# Design review: an antibody Fv against a Commensalibacter MerR family regulator

The target was a MerR family transcriptional regulator from Commensalibacter, possibly a single domain of it. The site was almost entirely helical and mixed hydrophobic side chains with charged ones.

Target sequence: MMTFEMFCLNLPEVTSAEIKIWIENQWLRPQEKDGNYLFQEIDEARVHLIIELRDDLGITEDAMSVVLNLLDQLYTTRRQMKYLCEVIATDHYPDTQQKLRHMMTQQVIVDL

Starting Fv: VH: QITLKESGPTLVKPTQTLTLTCTFSGFSKFDSLAEDSWIRQPPGKALEWLASIELVGFKEYNPSLKSRLTVTKDTSKNQVVLTMTNMDPVDTATYYCARELGPSEVYWGQGTLVTVSS VL: DIQMTQSPSSLSTSVGDRVTITCRASQDVIWLLAWYQQKPGKAPKLLIYEADSLKSGVASRFSGSGSGTDFTFTISSLQPEDVATYFCQQSFYNPLTFGQGTKLEIK

Predicted structure:
Amino acid sequence: MMTFEMFCLNLPEVTSAEIKIWIENQWLRPQEKDGNYLFQEIDEARVHLIIELRDDLGITEDAMSVVLNLLDQLYTTRRQMKYLCEVIATDHYPDTQQKLRHMMTQQVIVDL
Amino acid sequence: QITLKESGPTLVKPTQTLTLTCTFSGFSKFDSLAEDSWIRQPPGKALEWLASIELVGFKEYNPSLKSRLTVTKDTSKNQVVLTMTNMDPVDTATYYCARELGPSEVYWGQGTLVTVSS
Amino acid sequence: DIQMTQSPSSLSTSVGDRVTITCRASQDVIWLLAWYQQKPGKAPKLLIYEADSLKSGVASRFSGSGSGTDFTFTISSLQPEDVATYFCQQSFYNPLTFGQGTKLEIK
């Protein structure tokens, strides 16, 4: 966990003003404790994601909130599906596993 | 044409830090959203997964090696970089990078042999 | 970690023979099991994904079956170019783990 000042020093690619704006936009959501922000590795990863979306993929500021929200929903859904599959694997019902596989394939959720 | 190429030192002394770079060619700009991985194979032994990285800040490391590994991705250079600290002769292996675009679409580099010895 | 145990560790047989290789996972990995071919000095080549799905461009003599913990890889009629090491890989649990391989040779 690190303070705002240390976090900004560790990320020379961005200014402290940019970080404040990204927190205001809820693109970056650090923990709050006693009226101060505390930053973790996940927050650093989020900063780099925003930079890559902006600079390499050309996502505009107007679109950034939408893109980040969709990515958050996508990864939450993927994590929830992983947990469901783990429960089914733990209970070891092969017929249920086959039915789940067919349902997931038919929805083309993984068709890339 | 689609290629992955591992580059870096082929000989490293014990305790040194290894840095390997995977350079991607022939992929579309949006293929950089894919999952990229580093895998190694000691001579005559099974493959061992080291790390994976996706653009959305998601990284995973082999738990047995996590304290020694760092993976980063630079989409502007089409590169993924692996750093492995405190190298030991048991780390002698061929190191591969791979990109997965889907369950049936996995691309591997040629591999680079890294030898760790005095 | 999920251990992947292959059987046999090596196999020597004749052109035209049916080859069967098994892979056992130490825990249920559902259908998330792949089979790879690796020739000396080369990167692994994906043959079968998701236990039983043949990768596009791979010869139809290769097949896979199974789910959960027990998986089988089959070459229906061995060809000279099939001399290689074959291994399974599970992708359900991290760390991703690989079988130790089965070295296939021709008598």

Residues are numbered sequentially along each chain; the binder's are marked heavy or light, and all others are the target's. Every structure and change in binding was predicted by computation, and none was measured. Each mutant was compared with the parent, meaning the best design up to that point.

## 1. Light W31F

With light W31F, predicted binding dropped sharply. Light Trp31, in CDR-L1, had rested against target Leu100, Arg101 and Met104, and the mutant could not be placed reliably. The smaller ring probably covered too little of this broad, mostly hydrophobic patch.

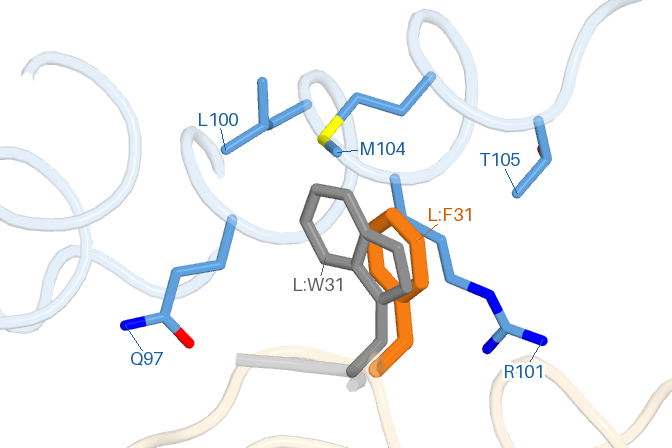
Light W31F beside target Gln97, Leu100, Arg101, Met104 and Thr105, with the old side chain gray, the new one orange and target residues blue. Only one of the repeated predictions is pictured each time, with dashes for its possible hydrogen bonds; the discussion ignores those that don't recur across predictions.

## 2. Light E50K

Per the model, light E50K probably lowered affinity greatly. Light Glu50, in CDR-L2, had made a backbone hydrogen bond with target Arg101, while the mutant gave no dependable complex. Reversing the charge beside that arginine plausibly introduced repulsion.

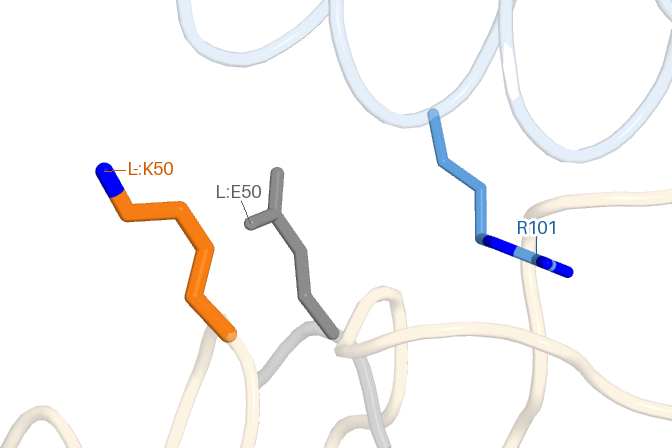
Light E50K beside target Arg101.

## 3. Heavy S32I

Once heavy S32I was introduced, the Fv was predicted to bind more tightly. Heavy Ser32, in CDR-H1, had only grazed target Leu57, whereas isoleucine packed against it.

This hydrophobic contact apparently outweighed losses elsewhere: heavy Leu33 left Leu57, and heavy Glu54 lost its packing against Tyr75 and its salt bridge to Arg78. The mutant became the parent.

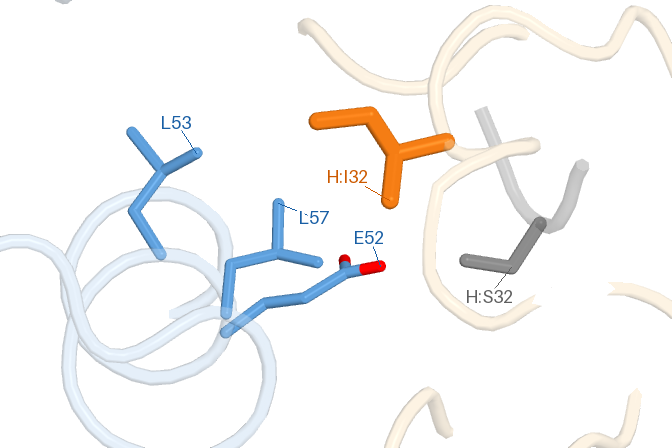
Heavy S32I with target Glu52, Leu53 and Leu57.

## 4. Heavy F58Y

For heavy F58Y, modelled binding remained about the same. Heavy Phe58, in CDR-H2, had leaned on target Tyr75, while tyrosine merely brushed Ile42 and Arg79. The Tyr75 contact seemed dispensable at this position, but with no clear gain the parent kept phenylalanine.

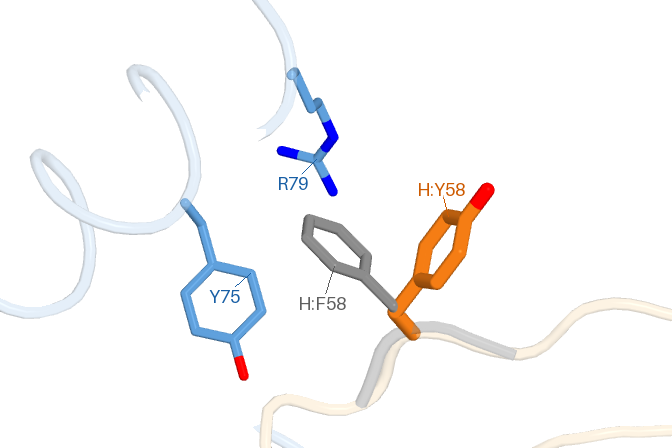
Heavy F58Y with target Tyr75 and Arg79.

## 5. Light I30G

There was reason to expect much weaker binding from light I30G. Light Ile30, in CDR-L1, had packed against target Cys85 and Gln97, and no convincing bound arrangement emerged without it. Glycine removed the side chain and may also have loosened the loop.

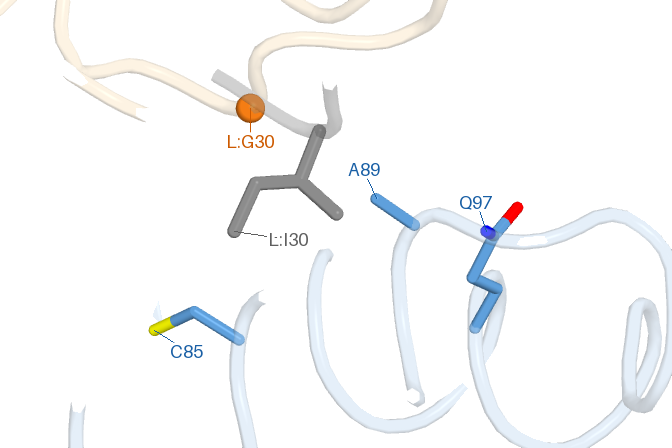
Light I30G near target Cys85, Ala89 and Gln97.

## 6. Heavy V56F

As I read the prediction, heavy V56F was a loss for binding. Heavy Val56, in CDR-H2, had sat against target Leu49 and Tyr75; the mutant's placement was uncertain. Both side chains are hydrophobic, so the ring's bulk or shape was the likely difficulty.

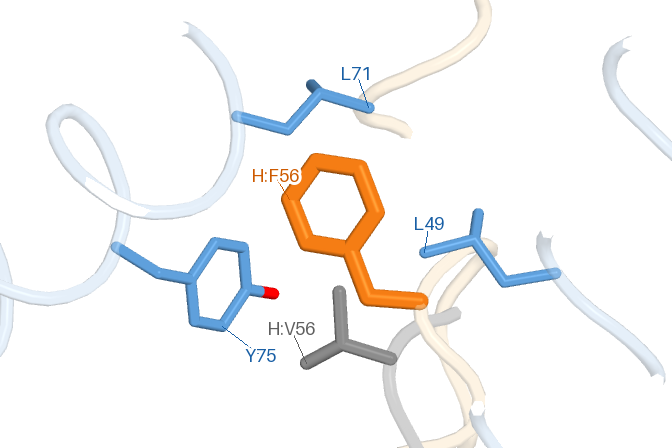
Heavy V56F among target Leu49, Leu71 and Tyr75.

## 7. Light Y93H

When light Y93H was tried, computed binding held roughly steady. Light Tyr93, in CDR-L3, had lain against target Glu86, which histidine scarcely reached. Close packing there appeared to matter little, and the parent retained tyrosine.

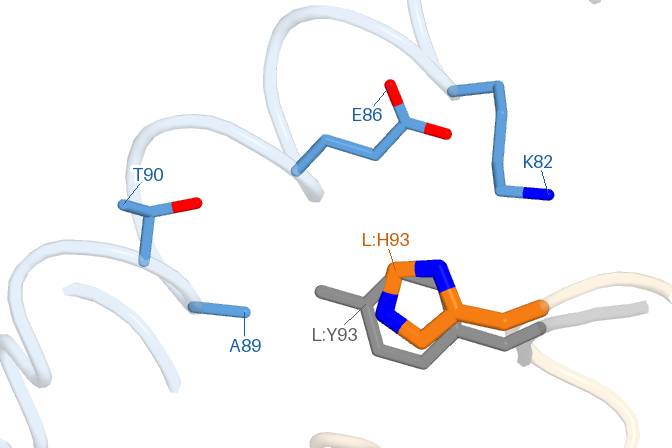
Light Y93H near target Lys82, Glu86, Ala89 and Thr90.

## 8. Heavy V56M

According to the model, heavy V56M probably cut affinity severely. Valine had fitted against target Leu49 and Tyr75, but methionine yielded no trustworthy complex. Since a flexible chain and a rigid ring both fared poorly, the position seemed to prefer a short, branched residue.

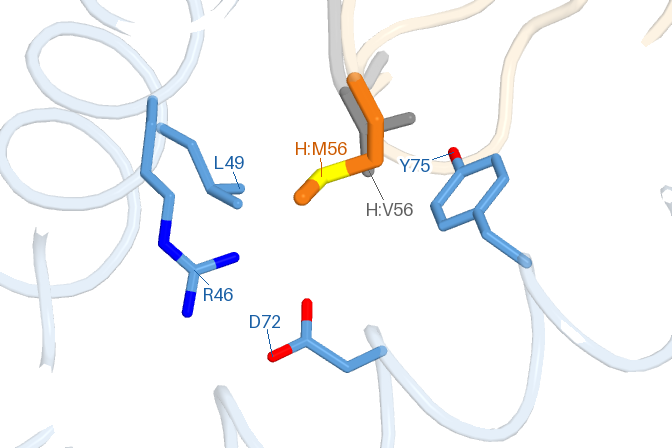
Heavy V56M with target Arg46, Leu49, Asp72 and Tyr75.

## 9. Light F92L

With light F92L in place, the Fv became a tighter binder in the prediction. Light Phe92, in CDR-L3, had contacted target Lys82, Cys85, Glu86 and Ala89, with a backbone hydrogen bond to Lys82. Leucine kept all of this except Ala89, and light Asp28 gained packing against target His92.

The smaller side chain may have let the light chain settle more comfortably along the helix. The mutation joined heavy S32I in the parent.

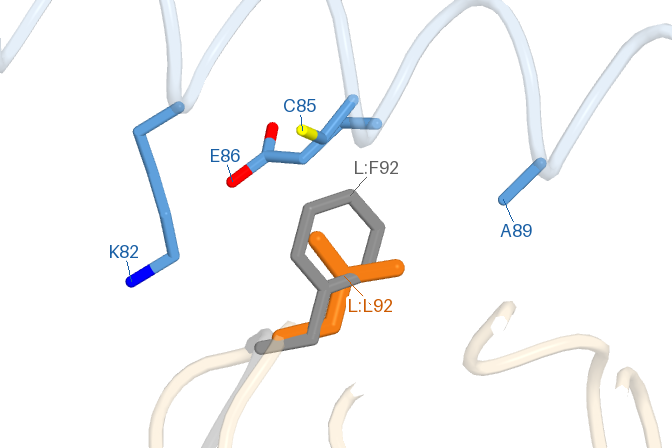
Light F92L against target Lys82, Cys85, Glu86 and Ala89.

## 10. Light Y93V

For the light Y93V mutant, predicted binding deteriorated. Valine still met target Glu86, as tyrosine had, but neighboring light Leu92 lost its packing against Lys82. Given that histidine had been tolerated in an earlier parent, a flat ring may have supported this loop better than a beta-branched side chain.

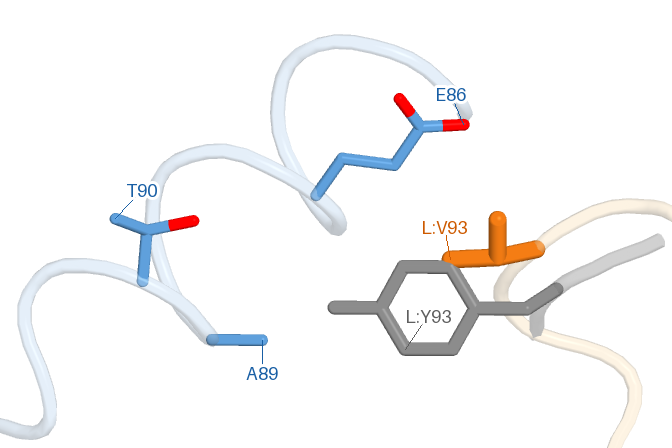
Light Y93V near target Glu86, Ala89 and Thr90.

## 11. Light L92W

Light L92W was expected to make binding far weaker. Leucine had packed against target Lys82, Cys85 and Glu86 and made a backbone hydrogen bond to Lys82; with tryptophan, the docking was unreliable. The indole was probably too large, consistent with leucine's advantage over phenylalanine.

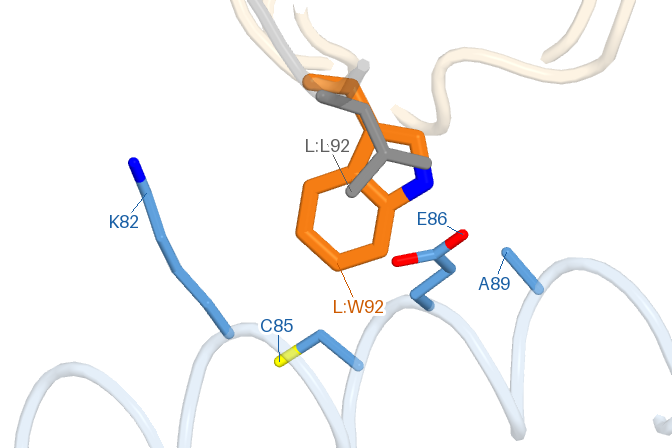
Light L92W with target Lys82, Cys85, Glu86 and Ala89.

## 12. Heavy L55F

I read heavy L55F as a gain for modelled binding. In the parent, heavy Leu55 of CDR-H2 had packed only against target Leu49, whereas phenylalanine also reached Glu52 and Leu53. The ring probably filled this stretch of helical surface more completely.

Nearby contacts rearranged too. Heavy Ile32 traded Leu57 for packing against Leu71 and a backbone hydrogen bond to Tyr75, heavy Leu33 gained Arg78, and heavy Phe58 left Tyr75. The mutation was carried forward.

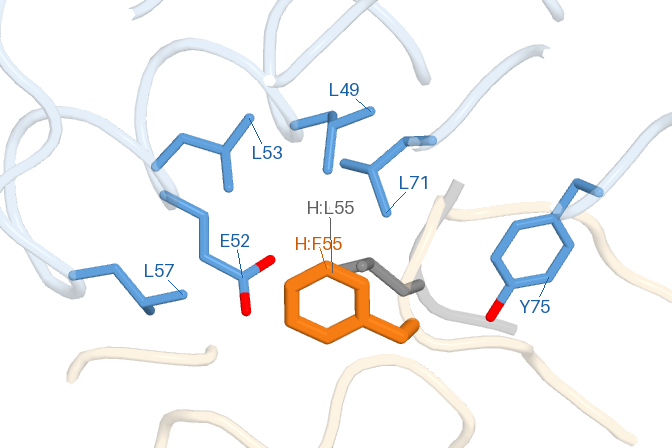
Heavy L55F among target Leu49, Glu52, Leu53, Leu57, Leu71 and Tyr75.

## 13. Light L92K

With light L92K, binding fell steeply, per the model. Of leucine's contacts with target Lys82, Cys85 and Glu86, lysine kept only Cys85. The Fv shifted, heavy Phe55 lost Leu53, and light Asp28 lost its hydrogen bonds to His92 and Gln97. A positive charge close to Lys82 was probably unwelcome, even with Glu86 nearby.

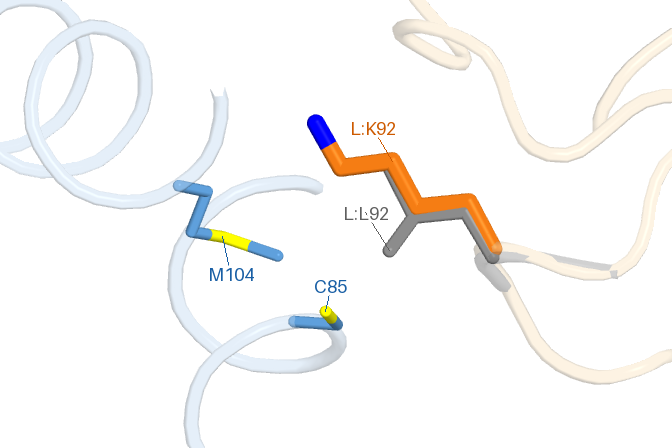
Light L92K with target Cys85 and Met104, the parent superimposed on the new pose.

## 14. Light I30W

The model suggested that light I30W reduced affinity by a wide margin. Isoleucine had nestled against target Cys85, Ala89 and Gln97, and the mutant had no well-defined binding mode. Together with the glycine result, this pointed to a space suited to a medium-sized side chain.

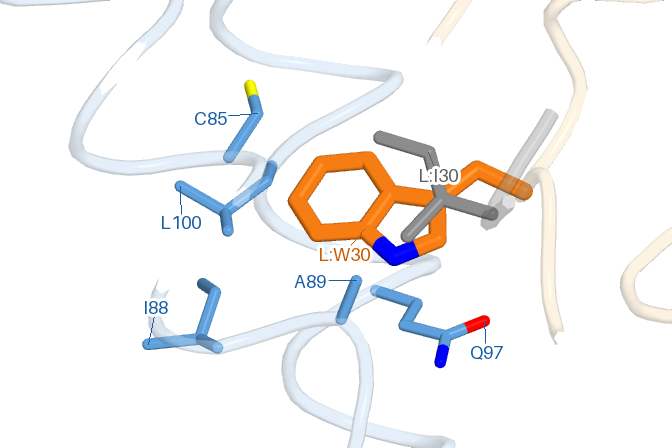
Light I30W among target Cys85, Ile88, Ala89, Gln97 and Leu100.

## 15. Light S53Q

Once light S53Q was introduced, predicted binding was neither appreciably tighter nor weaker. Serine and glutamine alike only skimmed target Arg101, suggesting that this CDR-L2 position was peripheral. The parent was unchanged.

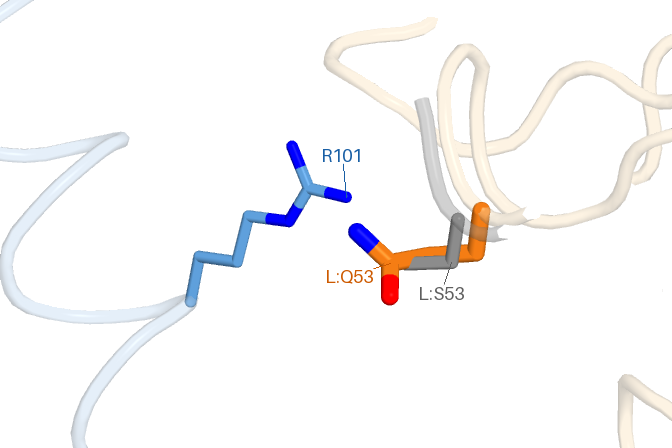
Light S53Q beside target Arg101.

## 16. Light L92M

For light L92M, computed binding worsened. Methionine kept leucine's packing against target Cys85 and Glu86 but not Lys82. It made a backbone hydrogen bond to Lys82, while light Ser91 lost its own. Hydrophobicity alone seemed insufficient, and leucine's branched shape probably mattered.

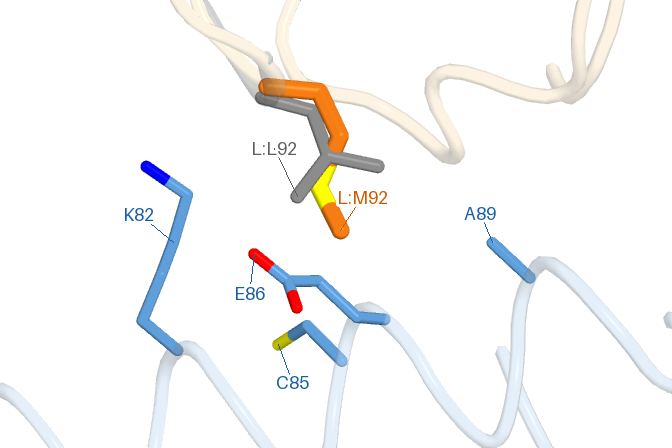
Light L92M against target Lys82, Cys85, Glu86 and Ala89.

## 17. Heavy G57I

There was reason to expect far weaker binding with heavy G57I. Heavy Gly57, in CDR-H2, had hardly reached target Ala45, while isoleucine packed against Ile42 and Ala45. Heavy Glu54 gained a salt bridge to Arg78, and heavy Phe55 and heavy Phe58 gained Tyr75. However, heavy Ile32 lost its backbone hydrogen bond to Tyr75, and heavy Leu33 lost Tyr75 and Arg78.

This exchange did not readily explain so large a decline. The CDR-H1 contacts may have been worth more, or the loop may have needed glycine's backbone freedom.

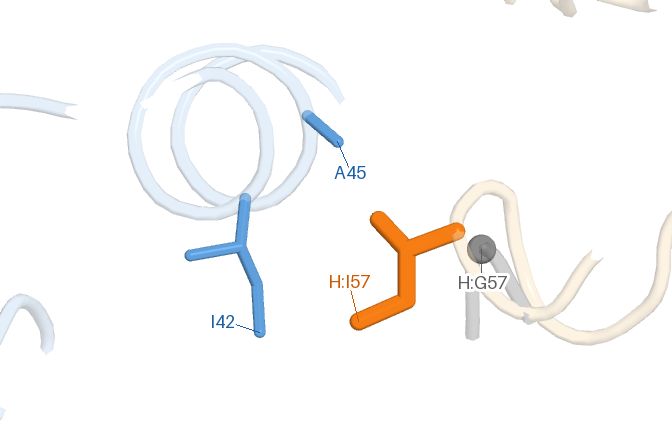
Heavy G57I with target Ile42 and Ala45, the parent superimposed on the new pose.

## The resulting design and the target's preferences

The best design carried heavy S32I, heavy L55F and light F92L. Its predicted binding ranked far above that of the start, with moderate confidence in the modelled interface.

Final Fv: VH: QITLKESGPTLVKPTQTLTLTCTFSGFSKFDILAEDSWIRQPPGKALEWLASIEFVGFKEYNPSLKSRLTVTKDTSKNQVVLTMTNMDPVDTATYYCARELGPSEVYWGQGTLVTVSS VL: DIQMTQSPSSLSTSVGDRVTITCRASQDVIWLLAWYQQKPGKAPKLLIYEADSLKSGVASRFSGSGSGTDFTFTISSLQPEDVATYFCQQSLYNPLTFGQGTKLEIK

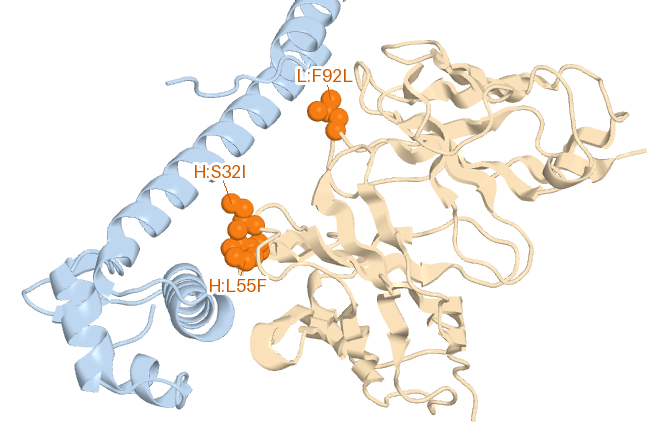
The whole final complex, with the target pale blue, the binder pale orange and side chains that differ from the start as orange spheres.

On the heavy chain, the predictions favored hydrophobic coverage of target Leu49, Leu53, Leu71 and Tyr75. This came from an aromatic ring at heavy 55, isoleucine at heavy 32 and compact valine at heavy 56, with glycine preferred over isoleucine at heavy 57. Salt bridges from heavy Glu54 to Arg79 and heavy Lys73 to Glu52 bordered the patch, though neither was tested directly.

On the light chain, they favored tryptophan at 31 across target Leu100, Arg101 and Met104, and medium-sized branched hydrophobes at light 30 and 92 around Cys85. Acidic light Glu50 and light Asp52 faced Arg101, and light Asp28 hydrogen-bonded to His92 and Gln97, although only the glutamate was varied. Heavy 58 tolerated tyrosine, light 53 glutamine and light 93 histidine.

The predictions argued against lysine at light 50 or 92, tryptophan at light 30 or 92, methionine at light 92, valine at light 93, shrinking light 30 or 31, and enlarging heavy 56 or 57. Overall, they favored side chains matched to each patch in size and shape over those that simply added bulk or contacts.